# Reading an antibody interface on a HicB family protein

The surface covered by this antibody had two parts: a set of strands mixing small, hydrophobic and charged side chains, and a helical region rich in glutamate. It belonged to a bacterial HicB family protein, possibly a single domain of it. All structures and outcomes here were computed, and no affinity was measured.

The target sequence: MKFTALIRQEGKLFSSLCLELDVASTGATAEEAKSNLIEAIELYLEEATEEEVTTRYQPYSLVAPLEVKVG

The starting antibody Fv: VH: QVQLVQSGAEVRKPGASVTVSCKTSGYISRATFIVWVRQAPGQGLEWMGVIEFSSGKTYFAQKFKGRVTLTRDTSTSTVFMELSSLRSDDTAIYYCARRLSAEYIFYFNGPLGFWGQGTLVTVSS VL: DIVMTQSPLSLPVTPGEAASISCRSSQSLLLTLRFNLLDWYLQKPGQSPQLLIYLASRRYTGVPHRFSGSGSGTEFTLKISRVEAEDVGVYYCMQFYDGFTFGQGTKVEIK

Co-folded model of the target and the binder:
Amino acid sequence: MKFTALIRQEGKLFSSLCLELDVASTGATAEEAKSNLIEAIELYLEEATEEEVTTRYQPYSLVAPLEVKVG
Amino acid sequence: QVQLVQSGAEVRKPGASVTVSCKTSGYISRATFIVWVRQAPGQGLEWMGVIEFSSGKTYFAQKFKGRVTLTRDTSTSTVFMELSSLRSDDTAIYYCARRLSAEYIFYFNGPLGFWGQGTLVTVSS
Amino acid sequence: DIVMTQSPLSLPVTPGEAASISCRSSQSLLLTLRFNLLDWYLQKPGQSPQLLIYLASRRYTGVPHRFSGSGSGTEFTLKISRVEAEDVGVYYCMQFYDGFTFGQGTKVEIK
Repeated sequence: MKFTALIRQEGKLFSSLCLELDVASTGATAEEAKSNLIEAIELYLEEATEEEVTTRYQPYSLVAPLEVKVG
Repeated sequence: QVQLVQSGAEVRKPGASVTVSCKTSGYISRATFIVWVRQAPGQGLEWMGVIEFSSGKTYFAQKFKGRVTLTRDTSTSTVFMELSSLRSDDTAIYYCARRLSAEYIFYFNGPLGFWGQGTLVTVSS
Repeated sequence: DIVMTQSPLSLPVTPGEAASISCRSSQSLLLTLRFNLLDWYLQKPGQSPQLLIYLASRRYTGVPHRFSGSGSGTEFTLKISRVEAEDVGVYYCMQFYDGFTFGQGTKVEIK
């Protein structure tokens, strides 16, 4: 299955968020935060019920770059 | 029905080592992490380390690196915490706890939903 | 290291009164603008700690509705709407943003 990760630097750590499942993780680097999130998603899907996943899943998330003019 | 049953009280002299065991029952998965926390008499709670049960991979609080060893025996569903080079200020109740696994997984950390009964370790000369 | 500071450290209450315990962290516990990585635990006399509230505001299974958690970022509050005799013990907040750190504890007792 394919999911979307939002990765952000939050101080000395990086955070990662799965937009479709609202599962999150962290890491010392962006790559580590991504790897930890993949594992977190796999663990969530292994233990969650089909009903819980269906309730939680958000398939219409969209991330897009914006260009704006400032002053 | 997750349960954590710990080994009995221990008495040691300074400089010795101690091992506390923690047997977990109920469902065990790749998401099973066992966390160790201690509480000195009249004091608060202090995290020591965590072990991923399936892989044996460990993560430690900086204060305890080099003195704490965590291992597990998959055949008996038991985790072992060894604390070496004991000092009198290591006198404490040692708890194992199991992280919630299904709702908000943040790799090795998360809410501690299940706790063992605690093991008193006394270090005295 | 993230420092967790609780207040008050001692809270004598009359049964039926409301109680409020504050917890402050040395840095924000809000991950991805979504999750406050903060729990509340109760340790009753002679017992192991037990989880009450996780992710700042979510009540753990079996926890009475008189317990509620609120707050975000660096400041969090546990409220007990009507304290009962069984609620006595030491309450701890815990962050799990980076490792685990507990507050000093708040001792709640019947006066």

Numbering runs sequentially along each chain and follows no antibody scheme. Binder residues carry the label VH or VL, and unlabelled residues belong to the target. At the start, CDR-H1 lay against Glu42, Leu43, Glu46 and Glu47, CDR-L1 covered the strands, and CDR-H3 reached both regions. Each variant was compared with the best design so far, the parent sequence.

## 1. VL R34G

With VL R34G in CDR-L1, the antibody was far less likely to bind, by the model. VL Arg34 had formed a salt bridge with Asp22 on the strands. Glycine offers no charge and loosens a loop, either of which may have mattered. The variant had no reliably predicted pose, so its contacts could not be read, and arginine stayed.

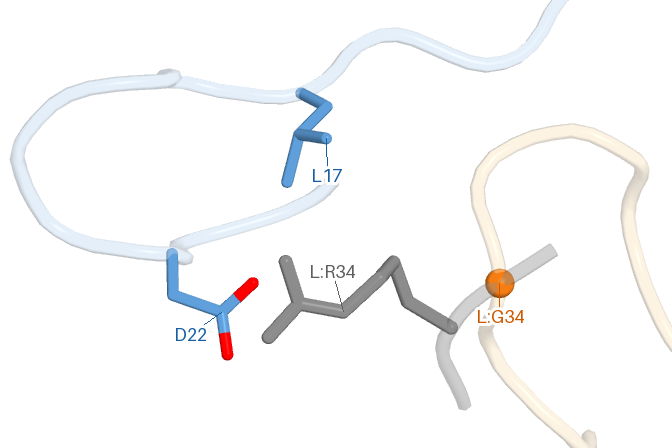
VL R34G near Leu17 and Asp22, with the old side chain in gray, the new one in orange and the target's residues in blue. Only one of the repeated predictions is pictured each time, with dashes for its possible hydrogen bonds; the text follows the consensus of the predictions, so the two can differ.

## 2. VH E52Y

The CDR-H2 substitution VH E52Y was expected to give a much stronger binder. VH Glu52 had sat close to Glu39, one negative charge against another. Tyrosine made no lasting contact of its own, so the gain plausibly came from relieving that repulsion. Elsewhere, VH Ser29 and VH Arg30 gained contacts with Glu46, while VH Phe106 and VH Tyr107 lost packing. This variant became the parent sequence.

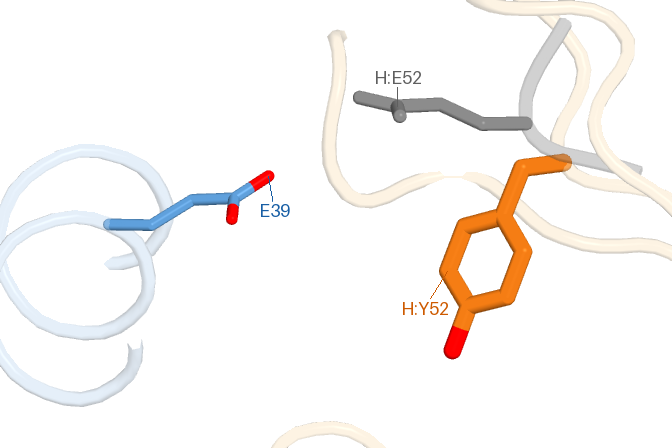
VH E52Y, shown with Glu39.

## 3. VH S29H and VL F35R

Together, VH S29H and VL F35R scored far below the parent sequence. In CDR-H1, histidine reached Leu43 and hydrogen-bonded to Glu46, where serine had bonded to Glu47. In CDR-L1, arginine formed a salt bridge with Asp22 but gave up phenylalanine's packing on Ala24. The backbone hydrogen bond between VH Arg30 and Glu46 also disappeared. The new polar contacts apparently did not repay these losses, though neither substitution could be blamed alone. Both were dropped.

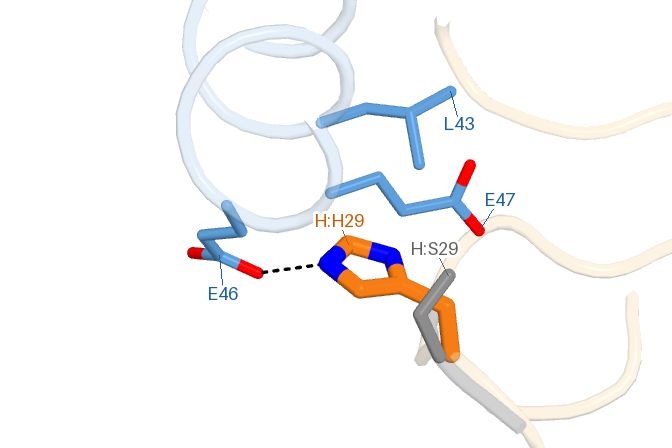
VH S29H beside Leu43, Glu46 and Glu47.

## 4. VL T32A

VL T32A, in CDR-L1, was predicted to be helpful. Threonine had packed against Leu17 and made a backbone hydrogen bond to Glu10. Alanine kept the bond, which needed no particular side chain, and lost the packing. A smaller residue may have sat more easily against the strands, but the contacts did not explain the gain. The substitution joined VH E52Y in the parent sequence.

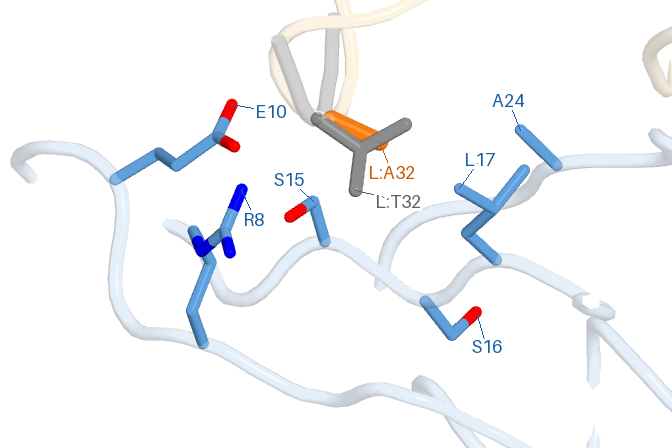
VL T32A among Arg8, Glu10, Ser15 and Leu17.

## 5. VH Y52R and VH Y104N

The pairing of VH Y52R with VH Y104N was disfavored by the calculation. VH Arg52 formed a salt bridge with Glu39, which tyrosine had left alone. In CDR-H3, VH Tyr104 had only grazed Arg56, and asparagine brushed that residue and the strand from Asp22 to Ala24. Meanwhile, VH Ser29 lost its packing on Glu46 and Glu47, and VH Arg30 its backbone bond to Glu46. That retreat of CDR-H1 may have outweighed the new charge pair. Neither substitution was kept.

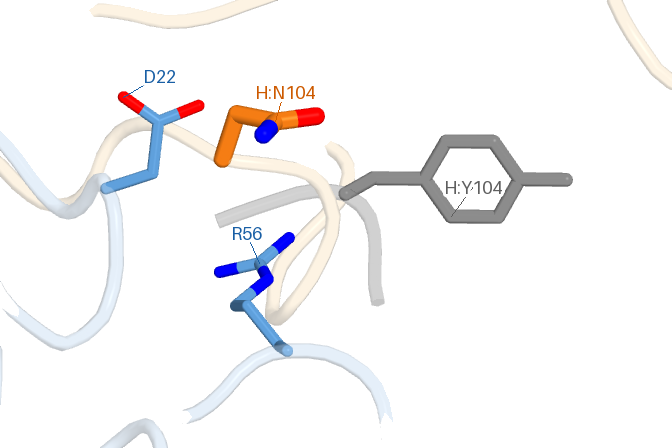
VH Y104N near Asp22 and Arg56, with the old binder laid onto the new pose.

## 6. VH Y107G

VH Y107G was expected to make a much weaker binder. The CDR-H3 tyrosine had rested on Ser25, whereas glycine made only glancing contact with Val23, Ala24 and Ala40. The loop gained other contacts, but VH Ser101 lost its hydrogen bond to Glu47 and VH Glu103 its backbone bond to Arg56. The ring probably supported the loop's shape as well as covering the strand, and it was retained.

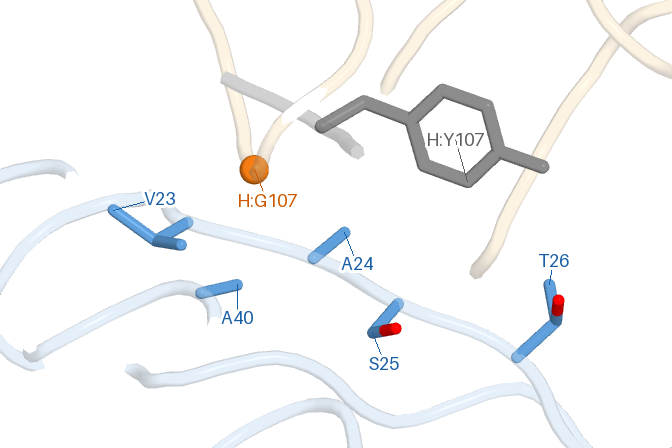
VH Y107G with Val23, Ala24, Ser25, Thr26 and Ala40.

## 7. VH A31G and VH E103D

The calculation strongly disfavored VH A31G combined with VH E103D. Removing the methyl group in CDR-H1 reduced packing on Leu43 to a faint touch. In CDR-H3, aspartate kept the backbone bond to Arg56, but also kept a negative charge near the target's Glu52. Backbone hydrogen bonds from VH Ile105 to Arg56 and from VH Phe106 to Ala24 were lost. Shortening these side chains seemed to unsettle the loops, with each one's share unknown. The parent sequence stood.

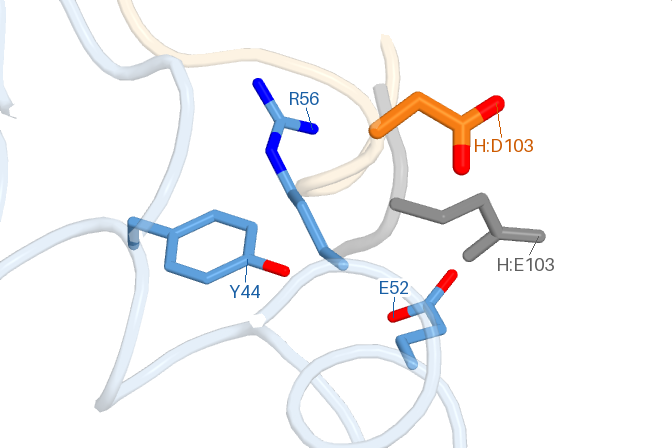
VH E103D beside the target's Tyr44, Glu52 and Arg56.

## 8. VH K57R and VH Y104N

A variant carrying VH K57R and VH Y104N was much less likely to bind, by the model. Neither lysine nor arginine at VH position 57, in CDR-H2, held a contact with the target, and asparagine lost tyrosine's light touch on Arg56. Farther away, VH Arg30 lost its packing and backbone bond with Glu46, and VH Ser101 its bond to Glu47. The effect was presumably indirect and could not be assigned to either substitution. Both were discarded.

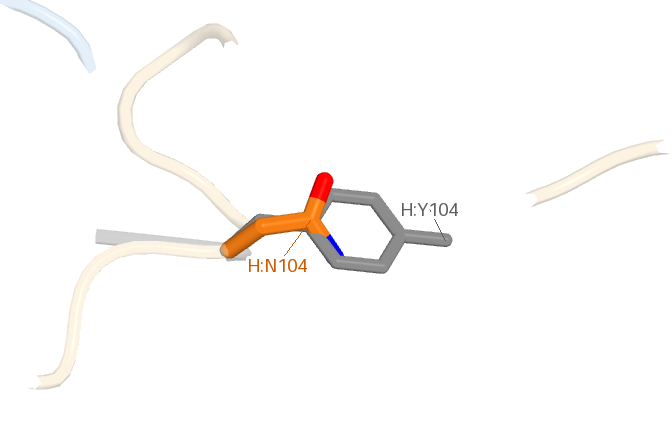
VH Y104N, with no target residue close enough to be drawn.

## 9. VH Y52R

On its own, VH Y52R was predicted to be harmful. Arginine again paired with Glu39, and VH Ser29 and VH Arg30 lost the same helix contacts as in variant 5, so this substitution was enough to cause that shift. Forming the salt bridge may have drawn the antibody into a poorer overall fit. Neutral tyrosine, which had now outscored both charges, remained.

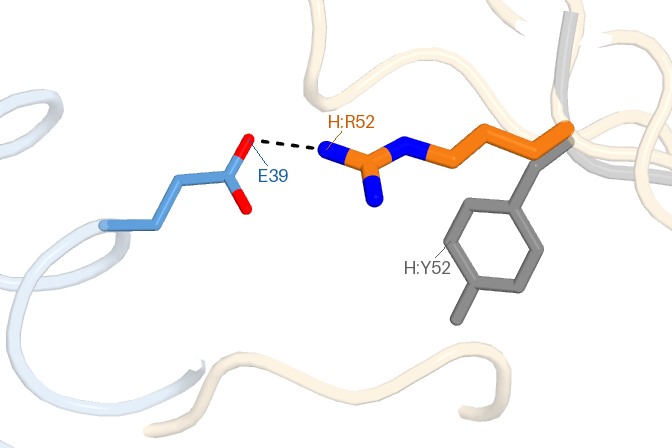
VH Y52R and Glu39, with the old binder laid onto the new pose.

## 10. VH I105M and VH F108P

Two CDR-H3 substitutions, VH I105M and VH F108P, together scored above the parent sequence. Isoleucine had packed on Tyr44 and Glu47, whereas methionine lay on Leu43 and Tyr44, keeping the backbone bond to Arg56. Proline packed on Ser25, where phenylalanine had made no persistent target contact. VH Ala102 also settled against Tyr44, Glu47 and Ala48, although VH Ser101 lost its bond to Glu47. A flexible hydrophobic side chain and a stiffer backbone may have improved the fit, but their contributions were not separated. Both entered the parent sequence.

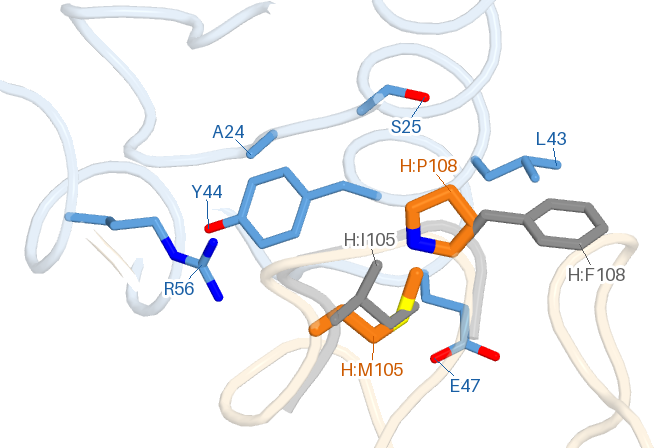
VH I105M and VH F108P with Ala24, Ser25, Leu43, Tyr44, Glu47 and Arg56.

## 11. VH R30V

VH R30V was expected to weaken binding. Valine preserved the packing of CDR-H1 on Leu43 and Glu46 but lost arginine's salt bridge and backbone bond to Glu46. A new salt bridge between VH Arg99 and Glu47 did not make up the difference. This acidic helix seemed to reward arginine's charge as well as its hydrocarbon stem, and arginine was kept.

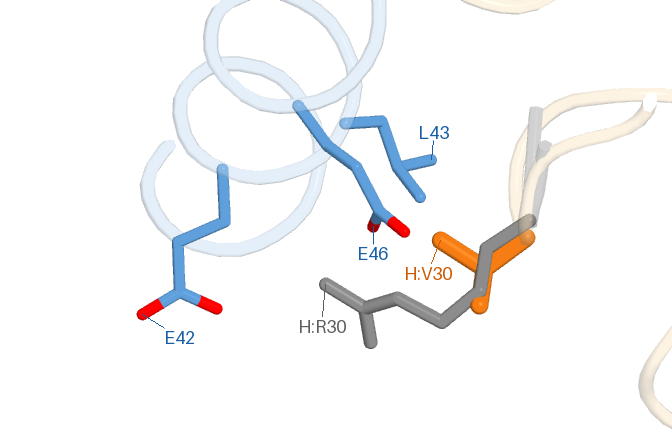
VH R30V against Glu42, Leu43 and Glu46.

## 12. VH Y104W

The model rated VH Y104W less likely to bind than the parent sequence. Tryptophan, like tyrosine, only skimmed Arg56, so the larger ring added no real packing of its own. Next door, VH Met105 lost contact with Leu43. The extra bulk may have disturbed CDR-H3, and the substitution was set aside.

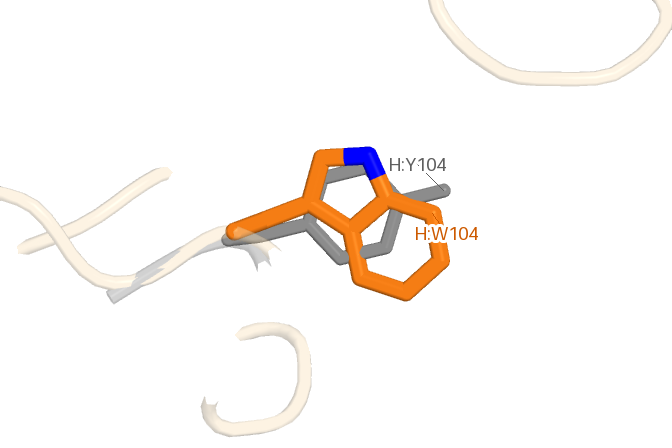
VH Y104W, with no target residue near enough to appear.

## 13. VL R34F

VL R34F scored below the parent sequence. Phenylalanine packed on Leu17 as arginine had, but could not form the salt bridge with Asp22. Fresh packing by VH Phe106 on Asp22 and VL Phe35 on Leu17 did not compensate. With the larger penalty for glycine on an earlier parent sequence, this suggested that both bulk and charge counted here. VL Arg34 stayed.

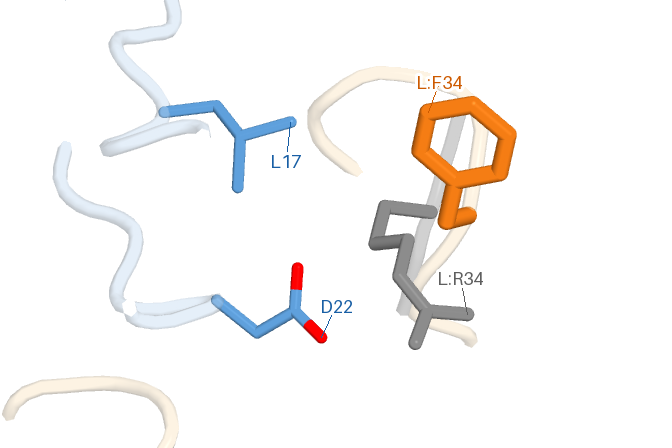
VL R34F beside Leu17 and Asp22.

## 14. VH S29P and VH A31K

Combining VH S29P and VH A31K in CDR-H1 was predicted to be harmful. Proline still packed on Glu47 but lacked serine's hydrogen bond to it. Lysine, replacing an alanine that had made little contact, packed on Glu42 and Leu43, formed a salt bridge with Glu42 and made a backbone bond to Glu46. VH Arg30, between the two, lost its packing on Glu46. The losses may have outweighed lysine's gains, though neither substitution was tested alone. The pair was not carried forward.

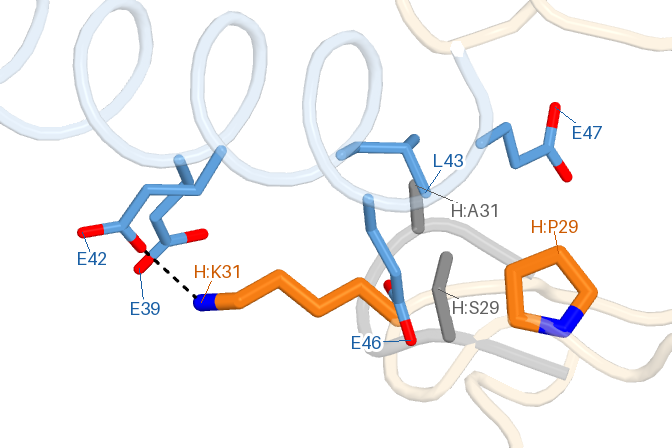
VH S29P and VH A31K near Glu42, Leu43, Glu46 and Glu47, with the old binder laid onto the new pose.

## 15. VH S29T

VH S29T was predicted to be harmless, scoring about level with the parent sequence. Threonine kept the hydrogen bond and packing with Glu47 and added packing on Glu46. A small hydroxyl side chain appeared sufficient, with no evident benefit from the extra methyl group. Serine was retained.

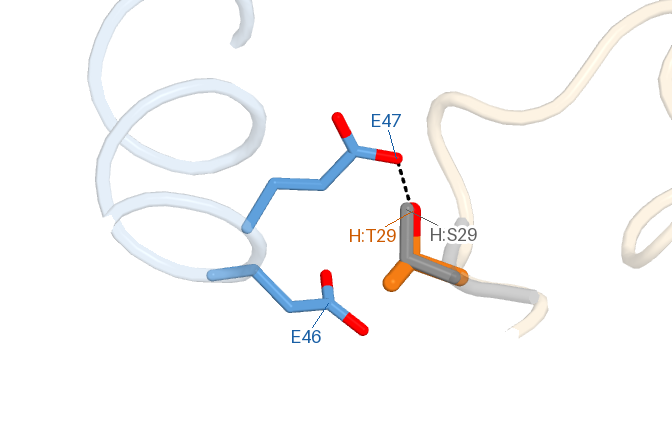
VH S29T next to Glu46 and Glu47.

## 16. VH Y104N

Taken alone, VH Y104N was strongly disfavored by the calculation. Both side chains made only marginal contact with Arg56, and although VH Arg30 lost packing on Glu46, other contacts appeared. The contacts did not account for so large a penalty. Since tryptophan also fared worse, tyrosine may have been the right size to support CDR-H3. The parent sequence was unchanged.

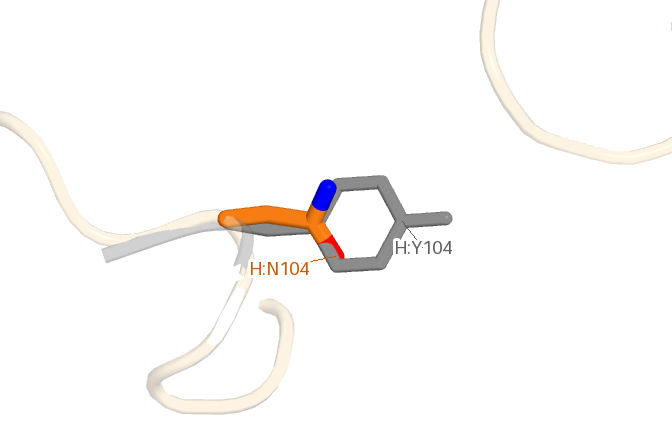
VH Y104N, without any target residue in drawing range.

## What this target wanted from a binder

The best design was variant 10, carrying VH E52Y, VH I105M, VH F108P and VL T32A. It scored far above the start, and its interface was predicted with confidence.

The final sequence: VH: QVQLVQSGAEVRKPGASVTVSCKTSGYISRATFIVWVRQAPGQGLEWMGVIYFSSGKTYFAQKFKGRVTLTRDTSTSTVFMELSSLRSDDTAIYYCARRLSAEYMFYPNGPLGFWGQGTLVTVSS VL: DIVMTQSPLSLPVTPGEAASISCRSSQSLLLALRFNLLDWYLQKPGQSPQLLIYLASRRYTGVPHRFSGSGSGTEFTLKISRVEAEDVGVYYCMQFYDGFTFGQGTKVEIK

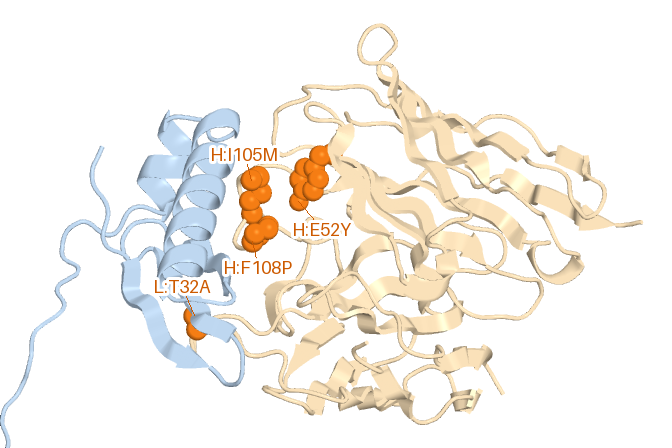
The whole final complex, with the target in pale blue, the binder in pale orange and the side chains that differ from the start as orange spheres.

On the helical side, the predictions favored arginine at VH position 30 to pair with Glu46, and serine or threonine at VH position 29 to hydrogen-bond with Glu47. Near Glu39, they preferred neutral tyrosine at VH position 52 to either glutamate or arginine.

On the strands, they favored arginine at VL position 34, lying across Leu17 and pairing with Asp22, and a small alanine at VL position 32. VL Leu31, VL Leu33 and VL Phe35 supplied the surrounding packing.

CDR-H3 joined the two regions through backbone hydrogen bonds to Ala24, Glu47 and Arg56. Here the predictions favored VH Met105 on Leu43 and Tyr44 together with VH Pro108 on Ser25, and tyrosines at VH positions 104 and 107, even though VH Tyr104 scarcely met the target.

They argued against an acidic side chain beside Glu39, against glycine in place of large contact residues, and against new salt bridges that came at the expense of the existing contacts between CDR-H1 and the helix.